Designing a nanobody against a TetR/AcrR family regulator

The target is a TetR/AcrR family transcriptional regulator from Nocardiopsaceae.

Target sequence: MGTSRIGAPAPATDPDRPALPPMRRDAEDNRRRILRAAHECFRERGLDLPMAAVARRSGVGTATLYRRFPTKDALVMELFADSAAQYENVFDAALAHADPWRGMEYALRRCSILQVEGRVCSPEFAARFPSHAERHAREGREKLAAVLDRARGAGVVRAGITTDDVEMLFEAVGGLAASAEPHRRAQRLVSHLLASFAA

Starting nanobody, numbered sequentially along the chain: QVQLAESGGGLVQPGGSLRLSCSASGGFLWHGRVGWYRQAPGKQRELVASINLLIGETTNYADSVKGRFTISRDNVEKRVYLEMNNLKPEDTAVYYCNAGGAFSNYWGQGTQVTVSS

Computed backbone of the complex, before any changes:
Amino acid sequence: MGTSRIGAPAPATDPDRPALPPMRRDAEDNRRRILRAAHECFRERGLDLPMAAVARRSGVGTATLYRRFPTKDALVMELFADSAAQYENVFDAALAHADPWRGMEYALRRCSILQVEGRVCSPEFAARFPSHAERHAREGREKLAAVLDRARGAGVVRAGITTDDVEMLFEAVGGLAASAEPHRRAQRLVSHLLASFAA
Amino acid sequence: QVQLAESGGGLVQPGGSLRLSCSASGGFLWHGRVGWYRQAPGKQRELVASINLLIGETTNYADSVKGRFTISRDNVEKRVYLEMNNLKPEDTAVYYCNAGGAFSNYWGQGTQVTVSS
């Protein structure tokens, strides 16, 4: 009954009835639920995630899932884009921080959480979408380098610390994902390494 | 920057064996997930085997190659290998090495493996 109408008023002409919420808001709620479920499936199965399981875990119907994500590749691409945006937001906030040390600390702590949560560019994704994987890797490395350069230029980080050191930290932290209390352990490891980075 | 190079491909009969090798230029340290992928004509590139080089050297294999293929690494020579045994015609593909981390993603040029009687 309202499914084919775009921009049309609700069938009820009663002025006492509140307006229906915007269609964009309902679609965004479904998108978030689907992406959360897909992320959890991805952590368990990698890119071999079944669309039916995503629908069930998200609480949306299969028809709703396919209406928003017509193919598995479309879902996987959106999942990657969501993760990439989280890294981008972290680096942008770190670079905007007035204190270069606090900016760097924020970046390392927040990126470590994303690593523990499995928000990574998997080899499977890189094989399917090589241009997107390459761009994300290049842009992230450039922003990480900028964060480190700012901290080194301010004299708060030892001159010998490189982006490779930080990438190795992130990989080590990601390895804690299957351990007991992985977020707490990740933050503790990051705290020790931050102390070693101090000039 | 970092260049990956595969070697060891070739033509082999069914049941034969090959060992693929992946090397990296520029003093690159293998520190993340490394994988072997393959792409047959007209098909999507697919994961064959992967190894996580930091945590217990955890390996993962495609179902189609389990028990026949082994991924490994050599810390001294800084190489990653794919040992392929009991090769079948369906293993025919270009094989690619991939290495990546949070902000690194490198591919080799590929090496052809052809299994044919």

All structures and binding changes here are computer predictions, not laboratory measurements.

Q: What happens when the binder's CDR3 loop takes F to L at position 103, N to R at position 105 and Y to T at position 106?

A: This candidate is predicted to weaken binding, so the starting design remains the current lead. Two aromatic rings are removed, but neither design can be placed reliably on the target, so contacts offer no explanation.

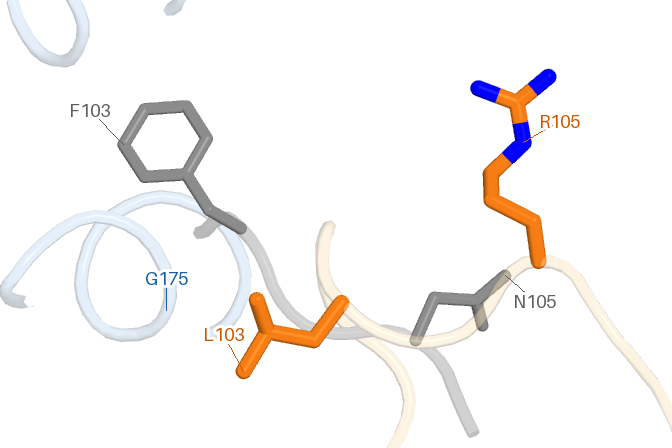
Substitutions at binder positions 103 and 105 near target G175, with old side chains gray, new ones orange and target residues blue. Only one of the repeated predictions is pictured each time, with dashes for its possible hydrogen bonds; the text counts only contacts that most of the models share.

Q: What about A to V at position 102 and F to P at position 103, both in CDR3?

A: The pair is predicted to weaken binding and is dropped. Valine adds branching and proline restricts the backbone, but the binding geometry is too uncertain to blame either.

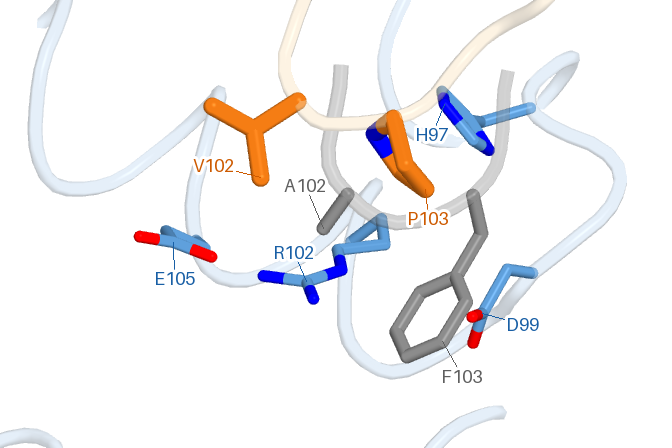
A to V at position 102 and F to P at position 103, with target H97, D99, R102 and E105.

Q: How does CDR1 respond to W to G at position 30 and H to G at position 31?

A: Predicted binding is about unchanged, and the current lead stays. Trading two rings for flexible glycines still leaves the binder without a dependable placement.

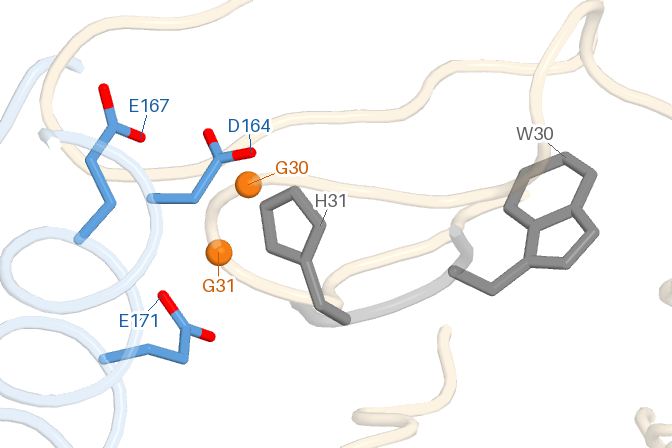
Glycine substitutions at positions 30 and 31, with target D164, E167 and E171.

Q: What does F to K at position 103 do alone?

A: It is predicted to weaken binding and is not kept. There are no trustworthy contacts to compare, but the result suggests that this CDR3 position prefers a hydrophobic ring to a charged chain.

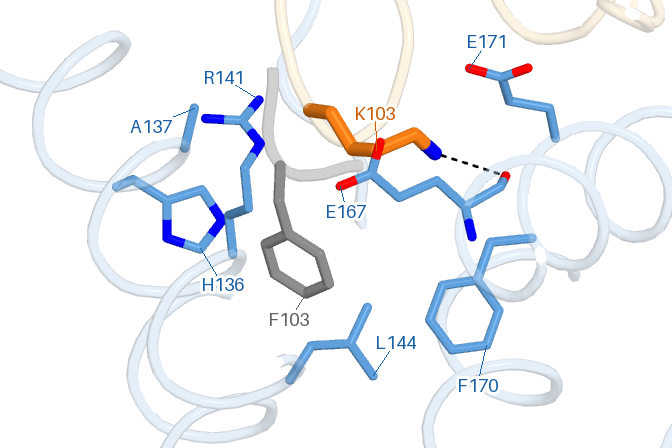
F to K at position 103, with target residues including R141, L144, E167 and F170.

Q: What follows from L to T at position 29, L to N at position 54 and G to L at position 100, one in each CDR?

A: Together they are predicted to strengthen binding greatly, and this candidate becomes the current lead. The binder now has a well-defined placement. Its L100 lies against target C121, P123 and A126, its N54 hydrogen bonds to target E171, and its T29 makes no consistent contact. Both nonpolar packing and the polar bond may help, but their shares cannot be separated.

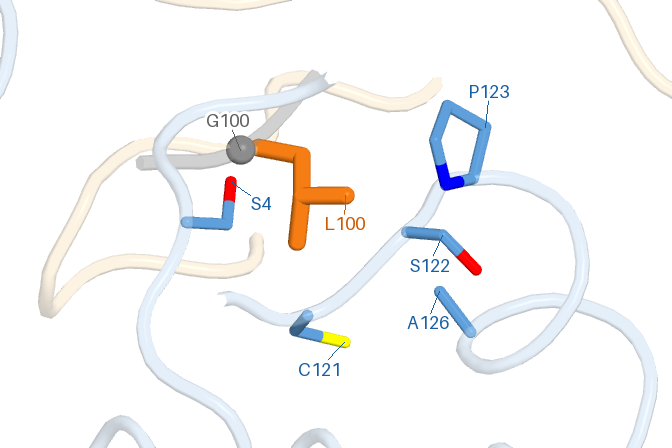
G to L at position 100, with target S4, C121, S122, P123 and A126.

Q: What comes of H to G at position 31, L to M at position 100 and A to P at position 102?

A: Binding is predicted to stay about level, so none is carried forward. Binder position 31 gives up packing against target E167 and M168 and a hydrogen bond to E171, while position 100 loses target C121. Binder P102 gains packing against target Q115 and F170 but lacks alanine's backbone hydrogen bonds to E167 and E171. Gains and losses may cancel.

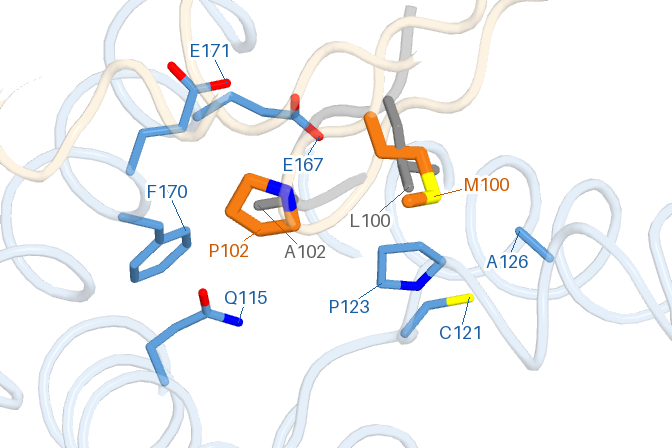
L to M at position 100 and A to P at position 102, with target residues including Q115, P123 and F170.

Q: How does CDR3 fare with G to L at position 101 and F to H at position 103?

A: The candidate is predicted to weaken binding sharply and is discarded. In the current lead, G101 grazes target E167 and E171, while F103 fills a largely hydrophobic pocket formed by target Y87, F91, G140, R141, L144 and F170. The candidate has no reliable placement, perhaps because histidine is too polar or leucine crowds the loop.

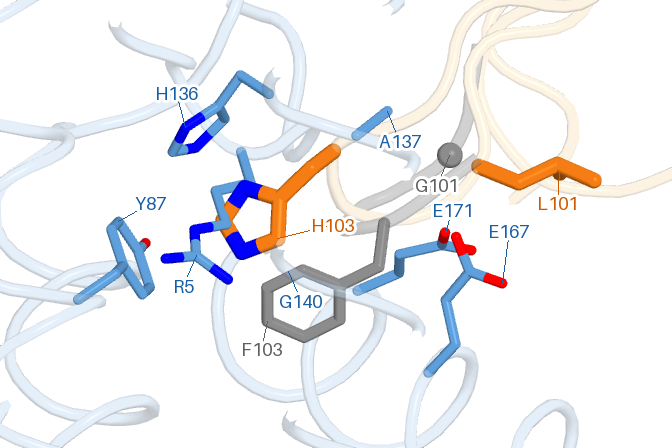
G to L at position 101 and F to H at position 103, with target residues including Y87, G140 and E167.

Q: What is the effect of G to D at position 32, A to R at position 102 and N to S at position 105?

A: Much weaker binding is predicted, and the current lead stands. Its G32 and A102 make backbone hydrogen bonds to target E171, and its N105 rests against target E134. The candidate cannot be placed with confidence. Aspartate may repel target E171, or arginine may fit poorly, but neither is tested alone.

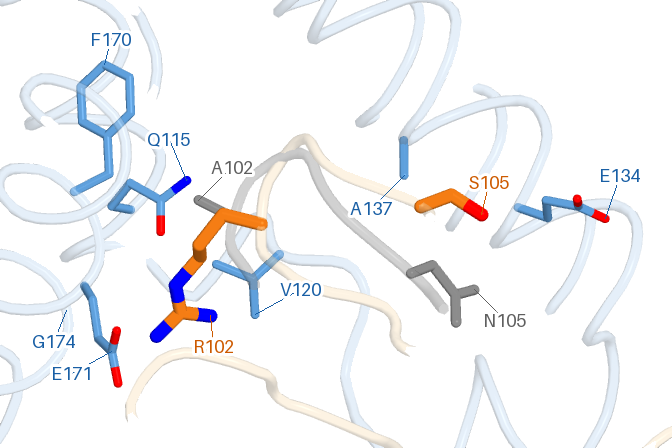
A to R at position 102 and N to S at position 105, with target residues including Q115, E134 and E171.

Q: What does H to G at position 31 in CDR1 do by itself?

A: It is predicted to strengthen binding and joins the current lead. Histidine's contacts with target E167, M168 and E171 shrink to a light touch on E171, and binder S104 loses its hydrogen bonds to target E167. However, binder R33, S50 and A102 gain packing against target V120, P123 and F170, respectively. Glycine may let the loops settle differently, a benefit that its earlier companion substitutions or the starting background may have masked.

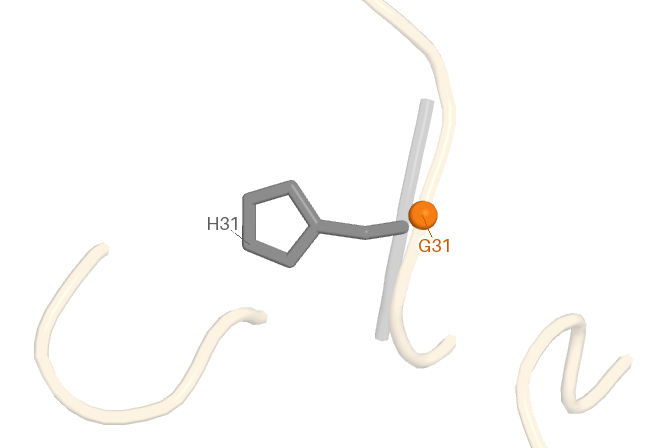
H to G at position 31, with no target residue near enough to draw.

Q: What about F to Y at position 28 and R to A at position 33 in CDR1, with A to L at position 102 in CDR3?

A: These are predicted to strengthen binding, and all are kept. The binder shifts, and L102 reaches target Y87 and Q115 as well as F170, plausibly filling space beside the aromatic rings. Binder Y28 now packs against target E171, T29 hydrogen bonds to that glutamate, and framework L47 meets target E124. In exchange, binder position 33 keeps target P123 but loses V120 and C121, and the backbone at positions 102 and 103 stops bonding to target E167. No single substitution can take the credit.

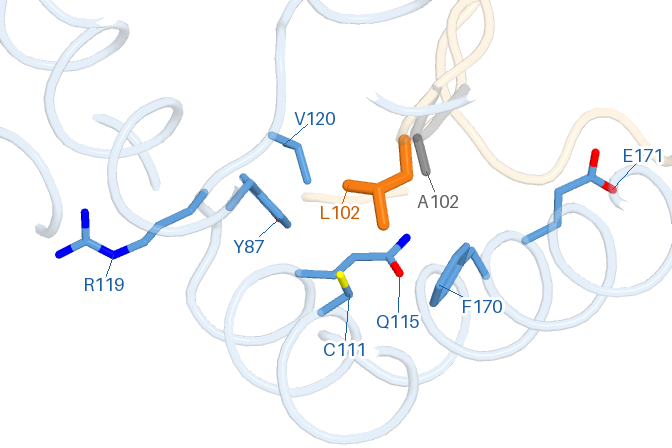
A to L at position 102, with target residues including Y87, Q115 and F170.

Q: What happens with S to D at position 50 in CDR2, plus F to E at position 103 and N to E at position 105?

A: The set is predicted to weaken binding severely and is dropped. The defined placement disappears. Likely causes are a charge in the hydrophobic pocket that held binder F103, and repulsion from target E124 and E134 near the other two sites.

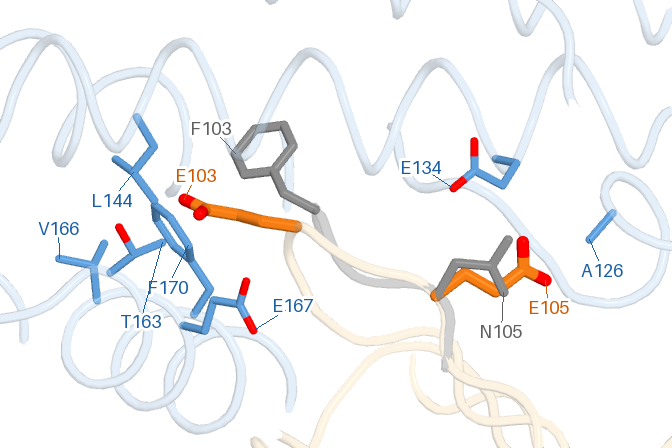
Glutamate substitutions at positions 103 and 105, with target residues including E134, L144 and F170.

Q: How do Y to R at position 28 and S to Y at position 50 fare?

A: They are predicted to weaken binding, so the current lead holds. Binder R28 replaces packing against target E171 with salt bridges to E167 and E171. Binder Y50 keeps target P123 and adds a hydrogen bond to E124, while binder T29 loses its backbone bond to target E171. These mostly attractive contacts do not explain the result.

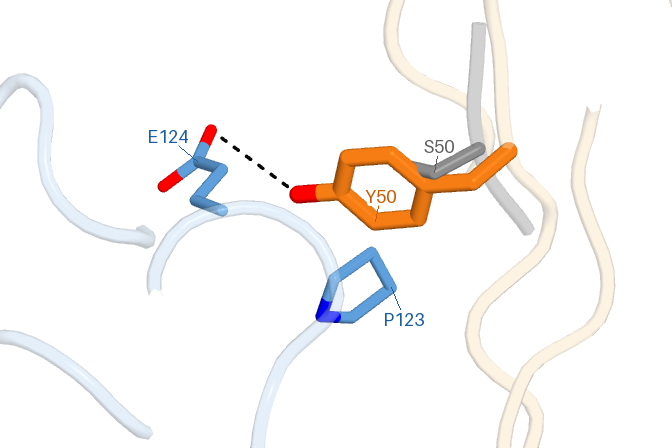
S to Y at position 50, with target P123 and E124.

Q: What do L to F at position 53 and E to G at position 57 do in CDR2?

A: The pair is predicted to strengthen binding, and this candidate becomes the current lead. Before and after, binder position 53 only brushes target G174 and position 57 has no lasting contact. Binder T29 loses its backbone bond to target E171. The contacts leave the gain unexplained.

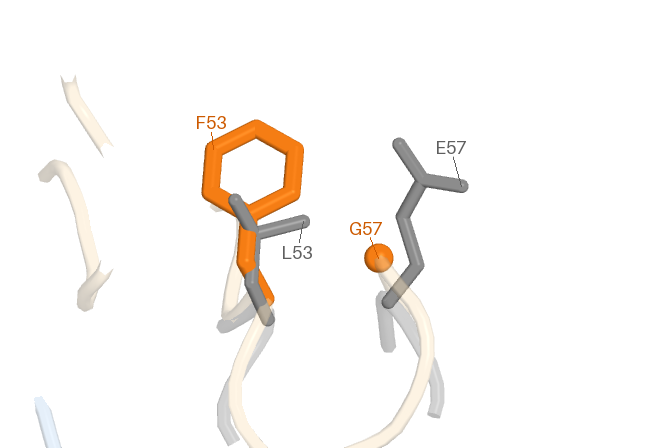
L to F at position 53 and E to G at position 57, with no target residue near enough to draw.

Q: What follows from S to D at position 50, F to Y at position 53 and L to D at position 100?

A: Predicted binding weakens greatly, and the candidate is set aside. It has no dependable placement. Aspartate probably suits neither site, since binder L100 covers nonpolar target P123 and A126, and binder S50 hydrogen bonds to acidic target E124. The tyrosine's role is unclear.

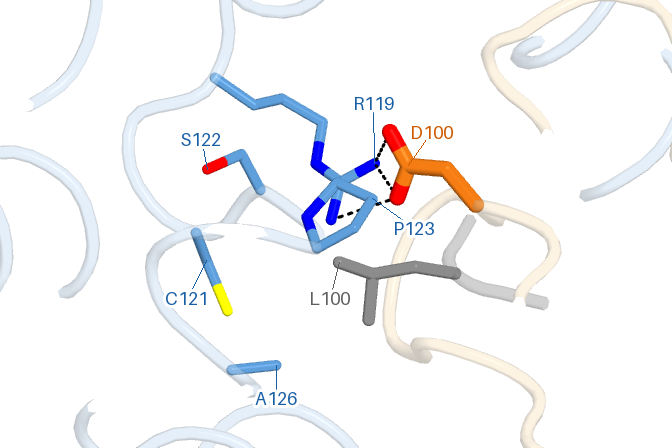
L to D at position 100, with target R119, C121, S122, P123 and A126.

Q: What does L to M at position 102 do alone?

A: Methionine is predicted to weaken binding, so leucine stays. It retains target Y87, Q115 and F170 and adds C111, so lost contacts are not the reason. Branched leucine may fit more snugly or cost less flexibility on binding.

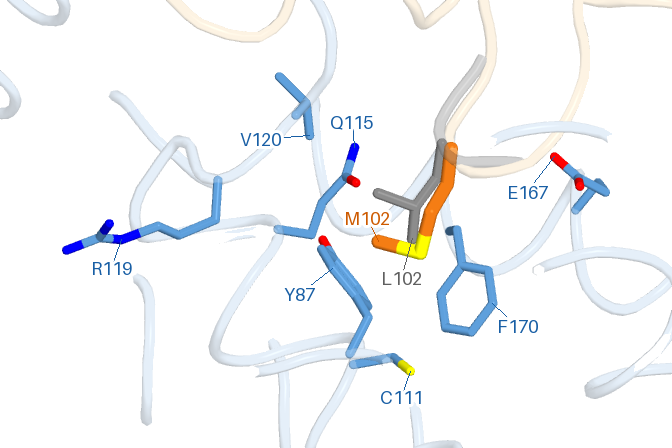
L to M at position 102, with target residues including Y87, C111, Q115 and F170.

Q: How does CDR3 respond to L to Q at position 100, L to P at position 102 and N to L at position 105?

A: These are predicted to weaken binding greatly and are not kept. Binder Q100 trades packing against target P123 and A126 for a hydrogen bond to the C121 backbone. Binder P102 loses target Y87, and binder L105 touches target A133 instead of bonding to E134. Binder Y28, L47 and S50 also lose contacts, and new backbone bonds to target E167 apparently cannot compensate.

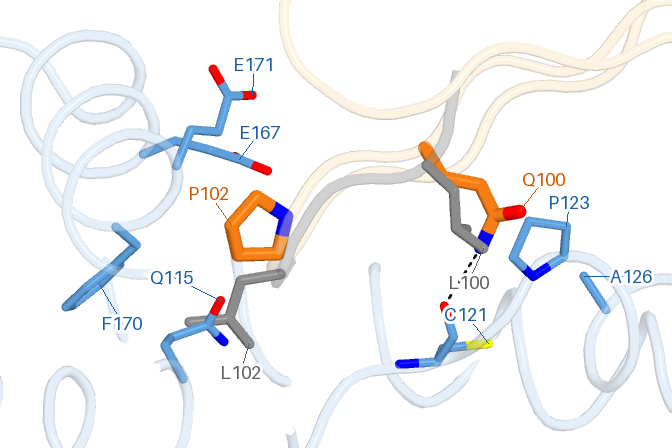
L to Q at position 100 and L to P at position 102, with target residues including C121, P123 and F170.

Q: What is the effect of S to L at position 50 alone?

A: It is predicted to weaken binding sharply, so serine stays. Leucine still meets target P123 but cannot make serine's hydrogen bond to target E124, and binder L47 loses target A127. This site appears to suit a small, neutral, polar side chain.

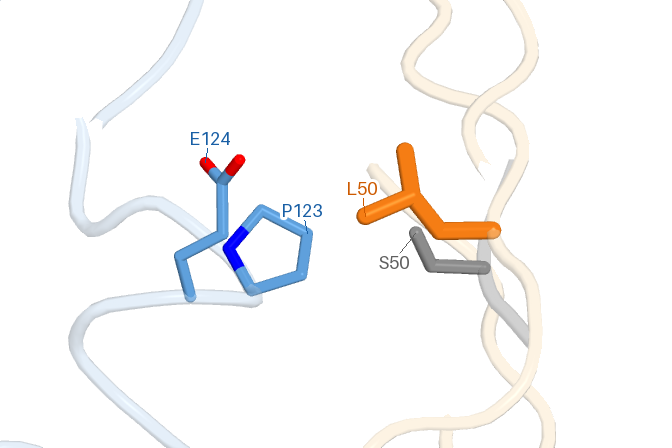
S to L at position 50, with target P123 and E124.

The best design overall is the candidate that adds F53 and G57 to the binder's earlier Y28, T29, G31, A33, N54, L100 and L102. It has a confidently modelled interface and is predicted to bind far more strongly than the start.

Final sequence: QVQLAESGGGLVQPGGSLRLSCSASGGYTWGGAVGWYRQAPGKQRELVASINFNIGGTTNYADSVKGRFTISRDNVEKRVYLEMNNLKPEDTAVYYCNALGLFSNYWGQGTQVTVSS

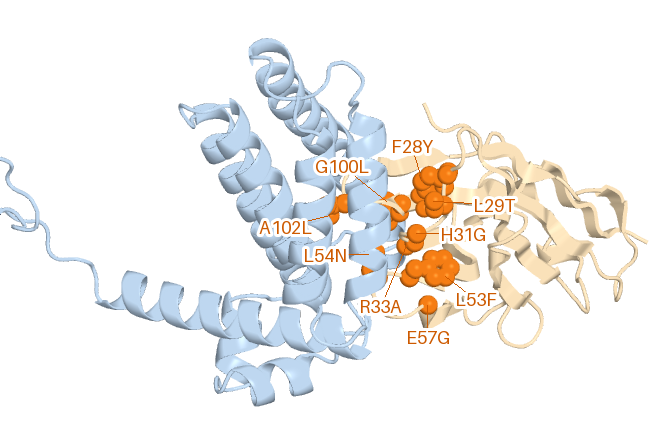
The final complex, with the target pale blue, the binder pale orange and side chains that differ from the start as orange spheres.

The predictions favor a hydrophobic center in the binder's CDR3: an aromatic F103 among target Y87, F91, C111 and F170, a branched L102 against target Y87, Q115 and F170, and L100 over target P123 and A126. Around it, neutral polar groups bond to the target's glutamates: binder T29 to E171, S50 to E124, N105 to E134, and S104 and Y106 to E167. The binder's framework Y37 and L47 add contact at target A127, and glycine is favored over histidine at binder position 31.

The predictions disfavor replacing binder F103, putting bulk at position 50 or exchanging L102 for methionine. Added acidic residues at the interface also fare poorly, though they are tested only in combinations. Extra contacts, even salt bridges, do not guarantee stronger predicted binding.